The surface covered by the starting binder lay on a cyclophilin-like domain-containing protein from Sphingobacteriaceae, and took in the edge of a β-sheet, neighbouring loops and a hydrophobic stretch near the N-terminus.

Target sequence: MKKPLLFLCALLMIGLTACDDTNDVQPTYENPNTAFVVTLDPSGWKRISNAKIAFDIPLKDLTEYYLLQGGVAVALSFDDEDSYEILPTTSEGLAYSVNYAIGWVTIYADDPLADDGVTTTFPTGDIIAKIILSTTDYLDYQGMFNSPEVKFKQLK

Starting minibinder, 66 residues: DFEFENEAGNKIRELNSVDLSIETLEMIIKLLQEMLEEEKDEKDRRFIEFLLTMAIARYERKKAAQ

Here is the predicted structure of the unmutated complex.
């Protein structure tokens, strides 16, 4: 019997709460949402152009699933986590944006009004990034809901 | 929460992470590998692979912190 053991491993790894559908013959498995708080130390910014700088964050937890089926959300705190701004945003004249791929999140800061001779300065203090790797259980639930068995449960 | 550094030296805090011992992670990795060798259901295989990837990443982070 492998499914009870798999469920135990999942419980230990991600702390699953008890499934509320205890009468279901099959346990429900879902990829968990995970979240990371990353300190963007000023020394980690790199210049892309006069107007644009970037901070590359290697993150092995950002797997193919999150890239293709799940989601990635990034927010920045400029006040030591008293508040967060969801990216993309403009803050103090800089446009902050996100690029992500398997294993990497890159945060850009860009001065959209900079002329060729104007150089965007590097931040002097820490910026805090919150990176949320989310499941789109909607895609897995769509598959489950489109099956005859799942549709009958949902319609009750 | 679990704090670690990535390969670029960024300080990272994983939120709501269960702090498991290295010995527990080794056991979980072994069990997941054995289950993956026998599991044929594609959905179950993907979930096992997901947990295995997570367990190995946490194991390597804890080993590096020794």
């Amino acid at each position: 019997m492998k499914k009870p053991l798999l469920f135990l491993c999942a419980l230990l790894m991600i702390g699953l709460t008890a499934c509320d559908d205890t009468n279901d013959v099959q346990p429900t498995y879902e990829n968990p949402n995970t979240a990371f708080v990353v300190t963007l130390d000023p020394s980690g910014w790199k210049r892309i152009s006069n107007a644009k700088i970037a901070f590359d964050i290697p993150l092995k937890d950002l797997t193919e699933y999150y890239l293709l089926q799940g989601g990635v959300a990034v927010a920045l705190s400029f006040d030591d986590e008293d508040s967060y701004e969801i990216l993309p945003t403009t803050s103090e004249g800089l446009a902050y944006s996100v690029n992500y791929a398997i294993g990497w999140v890159t945060i850009y800061a860009d001065d959209p009004l900079a002329d060729d001779g104007v150089t965007t300065t590097f931040p002097t203090g820490d910026i805090i990034a919150k990176i949320i790797l989310s499941t789109t259980d909607y895609l897995d639930y769509q598959g489950m809901f489109n099956s005859p068995e799942v549709k009958f449960k949902q319609l009750k | 929460d679990f704090e670690f550094e990535n390969e670029a030296g960024n300080k990272i805090r994983e939120l709501n992470s269960v702090d498991l011992s290295i010995e527990t992670l080794e056991m979980i990795i072994k069990l997941l590998q054995e289950m993956l060798e026998e599991e044929k259901d594609e959905k179950d295989r993907r979930f096992i692979e997901f947990l295995l990837t997570m367990a190995i990443a946490r194991y390597e982070r804890k080993k590096a912190a020794q």

The binder's Lys11, Arg13 and Leu15 formed backbone hydrogen bonds with target Thr39, Val37 and Ala35, while its two helices lay mainly against the N-terminal stretch. All structures and binding effects described here were computed, and none is an experimental observation. Each variant was made by replacements in the best binder so far, the parent sequence, and was compared with it.

The first variant combined I12L and F50W. Ile12, in the binder's second strand, had packed against target Phe36 and Val38, and Phe50, in its second helix, against target Pro32. Predicted affinity fell sharply, and no reliable pose emerged. The strand may have needed isoleucine's β-branched, hydrophobic side chain, or tryptophan may have been too bulky.

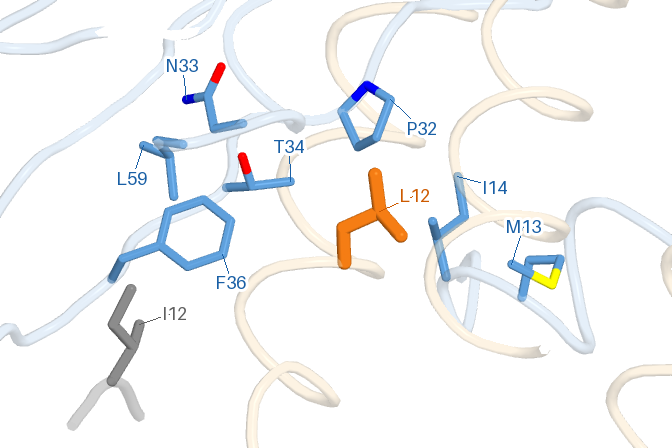
I12L overlaid on the parent's pose near target Thr34 and Phe36, with the old side chain gray, the new one orange and target residues blue. Dashes in these pictures mark polar contacts in a single prediction; the description keeps to bonds found in a majority of the models.

L32Y and F50L changed both helices, where Leu32 had touched target Cys9 and Phe50 target Pro32. The variant came out ahead in the prediction and became the parent sequence. The pose shifted: Tyr32 met target Glu30 and Phe145, Leu50 reached target Tyr65 and Tyr66 as well as Pro32, and binder Leu20 left target Leu12 and Met13. A smaller residue at 50 may have let the helices settle differently, although the tyrosine could equally have driven the move.

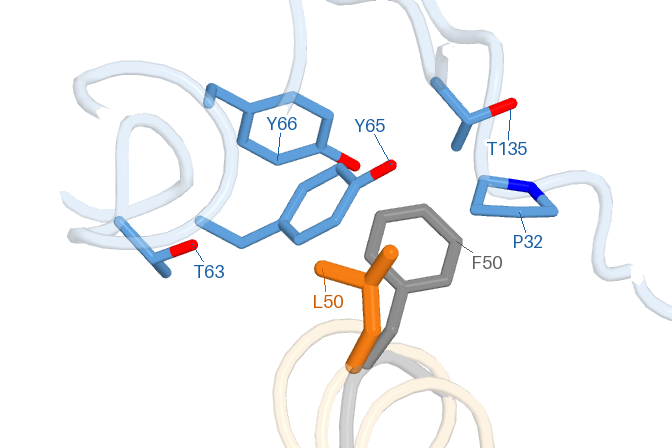
F50L near target Pro32, Tyr65 and Tyr66, with the old binder overlaid on the new pose.

Next came L15P and M54N. Leu15, just past the binder's second strand, had rested on target Ala35 and Val37, and Met54, in the second helix, on target Asn31 and Pro32. Predicted binding was far weaker, with no dependable placement. Proline lacks an amide hydrogen and may have disrupted backbone pairing with target Ala35, while asparagine offered less hydrophobic surface than methionine.

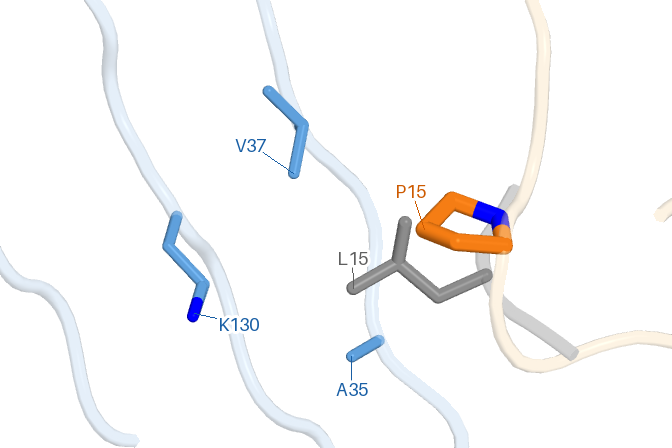
L15P overlaid on the parent's pose beside target Ala35 and Val37.

E7Y and L15E altered binder loop residues that had touched target Pro58 and the Ala35 and Val37 pair, respectively. Together they were predicted to weaken binding. Those contacts and the backbone hydrogen bond at 15 survived, but Glu15 sat close to target Glu81, suggesting repulsion between the negative charges.

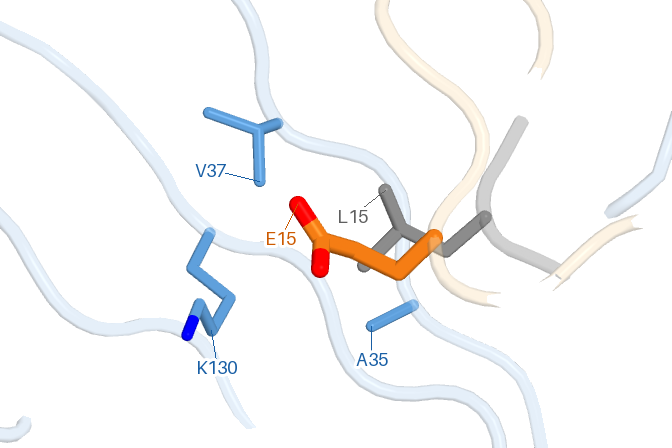
L15E with target Ala35, Val37 and Lys130.

T24A and E34D replaced residues of the binder's first helix that had no steady target contact. Predicted affinity was essentially unchanged. Neither new residue engaged the target, which probably explained the tolerance. Binder Asp44 and Arg46 gained contacts with target Met144 and Gln69 to no evident benefit, and the parent sequence was kept.

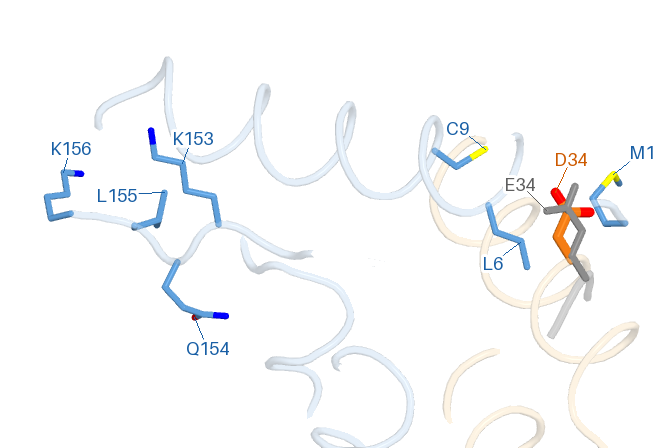
E34D with target Leu6, Cys9 and Leu155.

L15D, L51E and M54F were tried together. Binder Leu15 had packed against target Ala35 and Val37, Leu51 against target Glu30 and Phe145, and Met54 against target Asn31 and Pro32. The variant came out far behind in the prediction and could not be placed with confidence. Putting carboxylates at hydrophobic contacts, near target Glu81 and Glu30, was a likely cost, and phenylalanine may have added crowding.

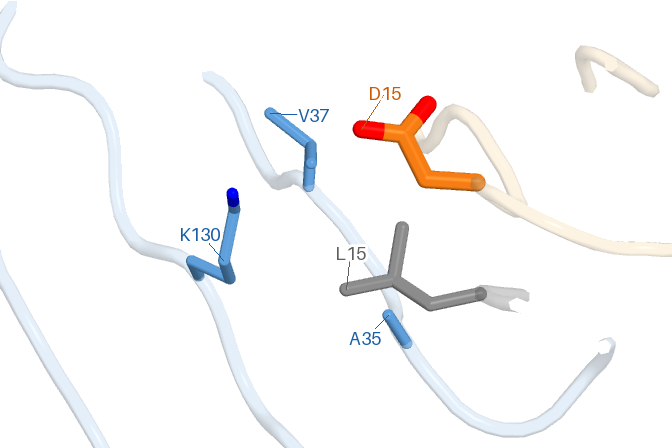
L15D with target Ala35, Val37 and Lys130.

V18Y and R46F put aromatic rings where the binder's loop residue Val18 had grazed target Tyr29 and its helical Arg46 had brushed target Tyr65 and Gln69. Predicted affinity fell. Tyr18 packed against target Pro27 and Phe46 against target Tyr65, so the contacts did not explain the loss.

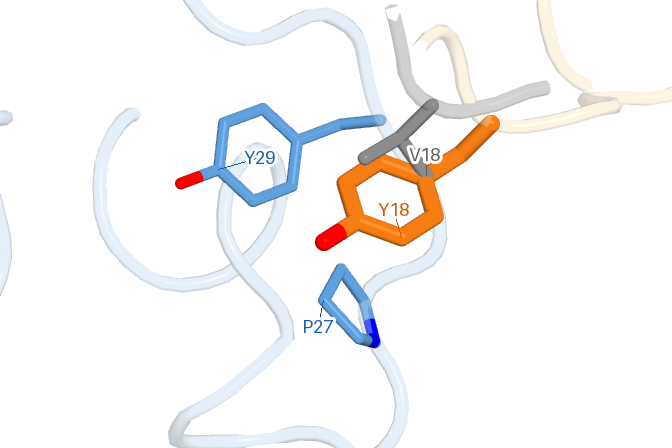
V18Y with target Pro27 and Tyr29.

Another variant carried N10Q, K11Q and R58I. In the binder's strand, Asn10 had lightly touched target Val38 and Phe55 through Pro58, and Lys11 had paired with target Thr39; helical Arg58 had skimmed target Tyr29 and Glu30. The set was expected to hurt binding badly and gave no credible pose. The cause was unclear, since glutamine could in principle make the same backbone bond as lysine.

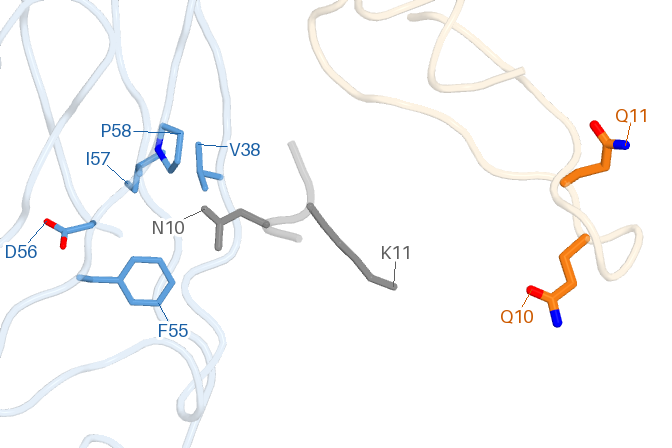
N10Q and K11Q overlaid on the parent's pose near target Val38, Phe55 and Pro58.

K43R, D44P and F47L clustered at the start of the binder's second helix. Lys43 had hydrogen-bonded to the backbone of target Tyr138, Asp44 had lacked a steady partner, and Phe47 had touched target Leu139. Predicted binding was stronger, and all three were carried forward. Arg43 formed a salt bridge with target Asp137, Leu47 kept the Leu139 contact, and binder Arg46 settled against target Gln69. Pro44 had no lasting contact but may have stabilized the first turn of the helix, where proline often fits. Their separate contributions were unresolved.

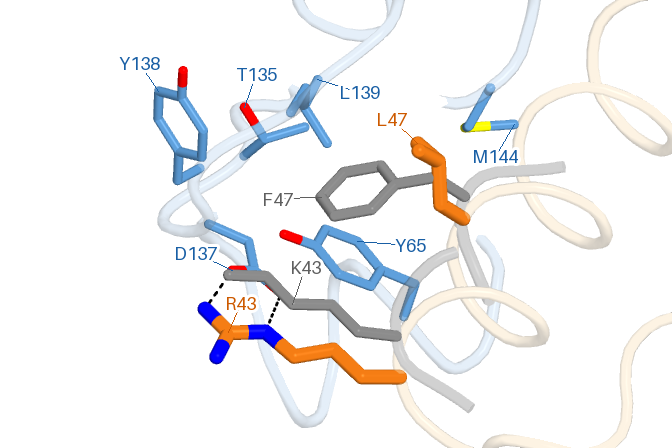
F47L and K43R with target Asp137, Tyr138 and Leu139.

E34A, R43E and L50F followed. Binder Glu34 had been free of steady contacts, Arg43 had paired with target Asp137, and Leu50 had sat among target Pro32, Tyr65 and Tyr66. Predicted affinity fell steeply, leaving no trustworthy pose. Glu43 may have repelled the target aspartate, and phenylalanine may have been too large for the site leucine had occupied.

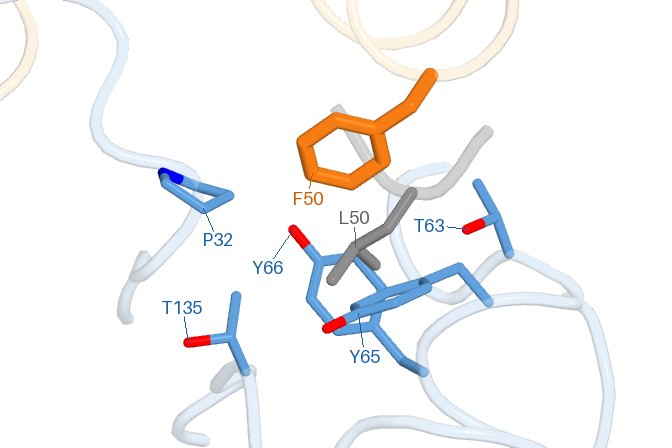
L50F with target Pro32, Tyr65 and Tyr66.

A8Y and K11E changed a binder loop alanine resting on target Pro58 and the lysine whose backbone paired with target Thr39. The pair was predicted to weaken binding greatly. With no reliable complex to inspect, crowding by tyrosine and an added negative charge near an acidic target were both plausible causes.

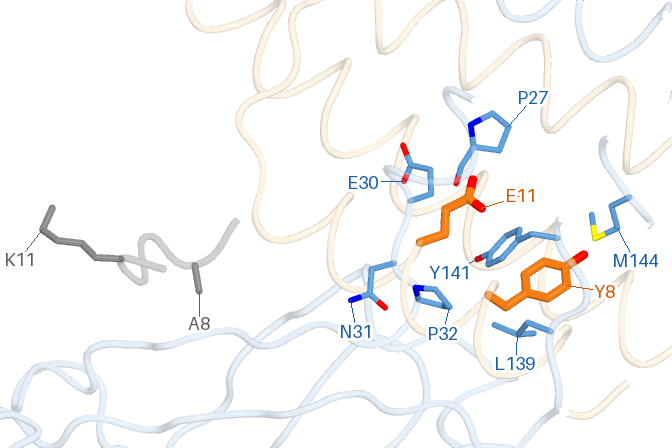
K11E and A8Y overlaid on the parent's pose, with target Glu30, Pro32 and Tyr141.

I12T, L15A and R58H were then combined. Binder Ile12 and Leu15 had covered the target strand from Ala35 to Val38, while Arg58 had only grazed target Glu30 and Thr34. Predicted binding was much weaker, and the placement was uncertain. Threonine and alanine probably left too little hydrophobic surface against that strand, though histidine could also have contributed.

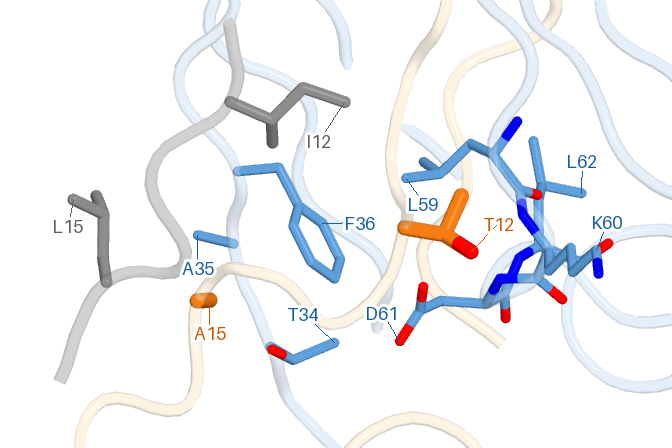
I12T and L15A overlaid on the parent's pose near target Ala35 and Phe36.

V18F was joined by two reversions, R43K and L47F. Binder Val18 had brushed target Tyr29, Arg43 had paired with target Asp137, and Leu47 had touched target Leu139. This variant came out behind in the prediction. In a shifted pose, Phe18 and Lys43 had no steady partners, while Phe47 met target Pro32, Leu139, Tyr141 and Met144. That broader packing apparently did not offset the loss of the salt bridge and of binder Arg46's contact with target Gln69.

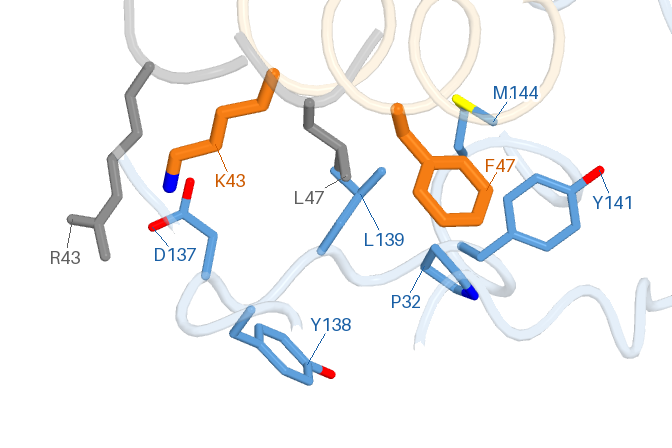
L47F and R43K with target Asp137, Leu139, Tyr141 and Met144.

I12E and A57Q replaced the binder isoleucine lying on target Phe36 and Val38 and a helical alanine just within reach of target Asp61. A large fall in predicted affinity followed, with no convincing pose. The likeliest reason was the cost of burying a charge against hydrophobic side chains, although A57Q was not tested alone.

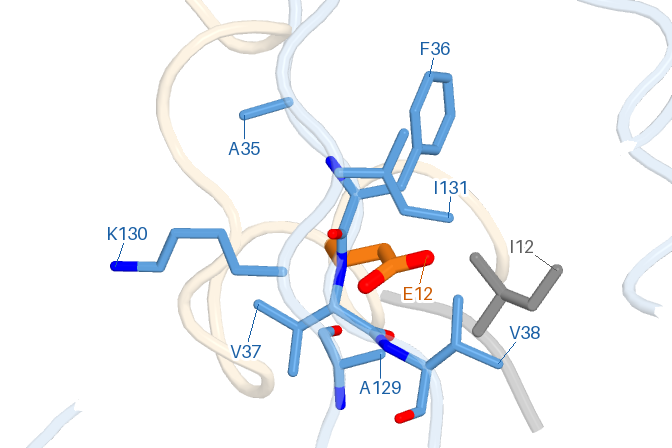
I12E overlaid on the parent's pose near target Phe36 and Val38.

R43Y and E60Q lay at opposite ends of the binder's second helix, where Arg43 had bridged to target Asp137 and Glu60 had lightly touched target Lys60. The replacements were expected to hurt binding. Gln60 kept its light contact, while Tyr43 packed against target Asp137, Leu139, Phe152 and Leu155 and hydrogen-bonded to the backbone of target Tyr138. The charge pair may have been worth more than these additions.

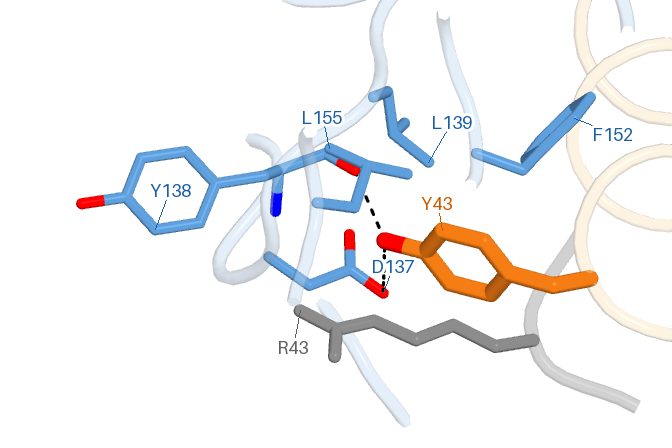
R43Y with target Asp137, Tyr138, Leu139, Phe152 and Leu155.

T24S and M54L involved binder Thr24, which had no steady partner, and Met54, which rested on target Pro32. Predicted affinity rose, making this the parent sequence. Ser24 grazed target Asp24 and Val25, and Leu54 packed against target Asp61 as well as Pro32. Leucine, hydrophobic but less flexible than methionine, may have fitted more snugly, though serine could have shared the credit.

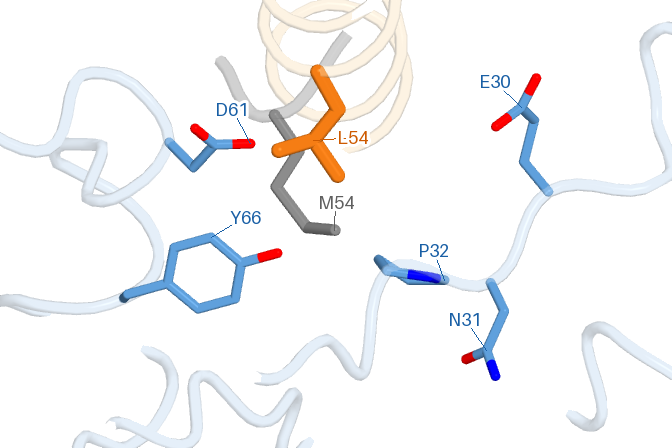
M54L with target Pro32 and Asp61.

P44D, L47F and L54Q all lay in the binder's second helix. Pro44 had made no steady contact, Leu47 by then touched target Tyr141, and Leu54 touched target Pro32 and Asp61. Predicted binding was weaker. Asp44 brushed target Leu139, Phe47 packed against it, and Gln54 only skimmed the target loop around Pro32. Looser packing at 54 was a plausible cause, as was undoing two earlier replacements.

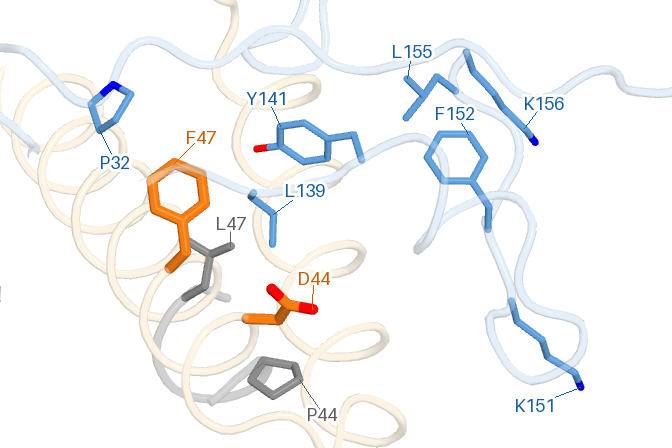
L47F and P44D with target Pro32, Leu139 and Tyr141.

M27T, I28L and L50T spanned both binder helices. Met27 had touched target Met13, Ile28 target Pro27, and Leu50 target Pro32, Tyr65 and Tyr66. The combination was predicted to strengthen binding and was kept. Thr27 had no steady contact, Leu28 reached target Val25 as well as Pro27, and Thr50 packed against target Thr63. The smaller threonine and reshaped residue 28 may have seated the helices better, but the contacts alone did not settle this.

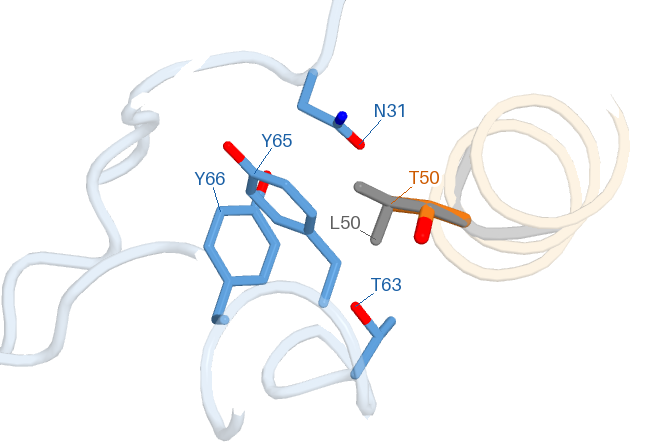
L50T near target Thr63, Tyr65 and Tyr66, with the old binder overlaid on the new pose.

K11I and R13L both lay in the binder's second strand. Lys11 had paired with the backbone of target Thr39, while Arg13 had paired with the backbone of target Val37, packed against that residue and formed a salt bridge with target Glu81. The variant came out far behind in the prediction, and its position on the target was unresolved. Leucine could not keep the salt bridge, and removing two positive charges may have lessened attraction to the acidic target.

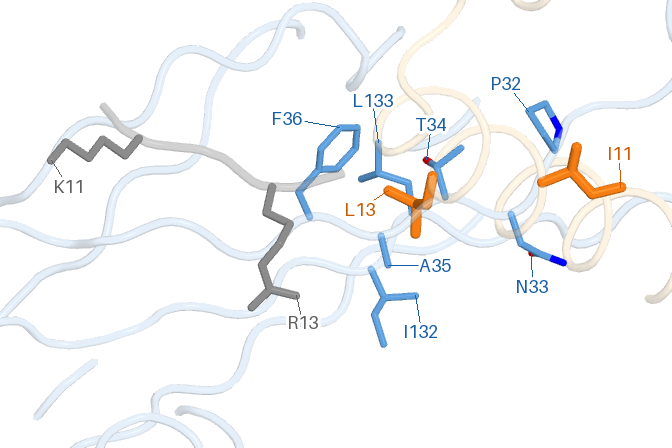
R13L and K11I overlaid on the parent's pose, with target Thr34, Ala35 and Phe36.

The variant that introduced M27T, I28L and L50T was the best overall, with a confidently modelled interface and far stronger predicted binding than the start. Relative to the starting binder, it carried T24S, M27T, I28L, L32Y, K43R, D44P, F47L, F50T and M54L.

Final sequence: DFEFENEAGNKIRELNSVDLSIESLETLIKLYQEMLEEEKDERPRRLIETLLTLAIARYERKKAAQ

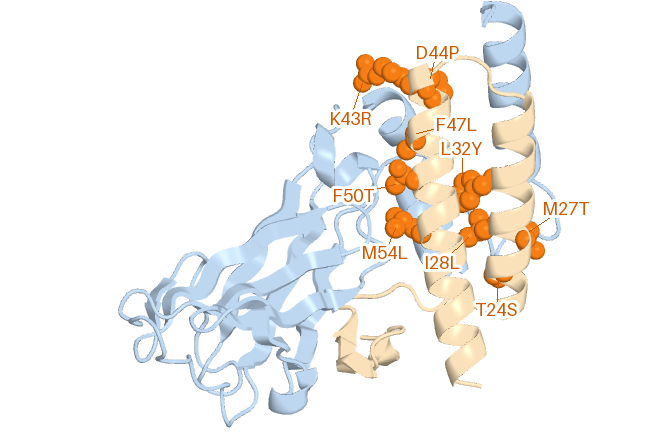
The final complex, with the target pale blue, the binder pale orange and side chains that differed from the start as orange spheres.

The predictions favored a binder that paired the backbone of positions 11, 13 and 15 with the target's strand edge, with Ile12 over target Phe36 and Val38 and Leu15 over target Ala35 and Val37. They also favored keeping small Ala8 by target Pro58, positive Lys11, and Arg13 opposite target Glu81. In the helices, the preferred combination placed Leu28 and aromatic Tyr32 by target Pro27, Leu47 along target Tyr29 to Asn31, small Thr50 by target Thr63, and aliphatic Leu54 on target Pro32. Arg43 and Pro44 belonged to that combination, although the salt bridge to target Asp137 was absent from the final model. Variants came out behind in the predictions when they altered binder Lys11, Ile12, Arg13 or Leu15, put acids at 43 or 51, placed aromatic rings at 47 or 50, or made 54 polar or aromatic. Because replacements always came in groups, these preferences for individual positions remained inferences.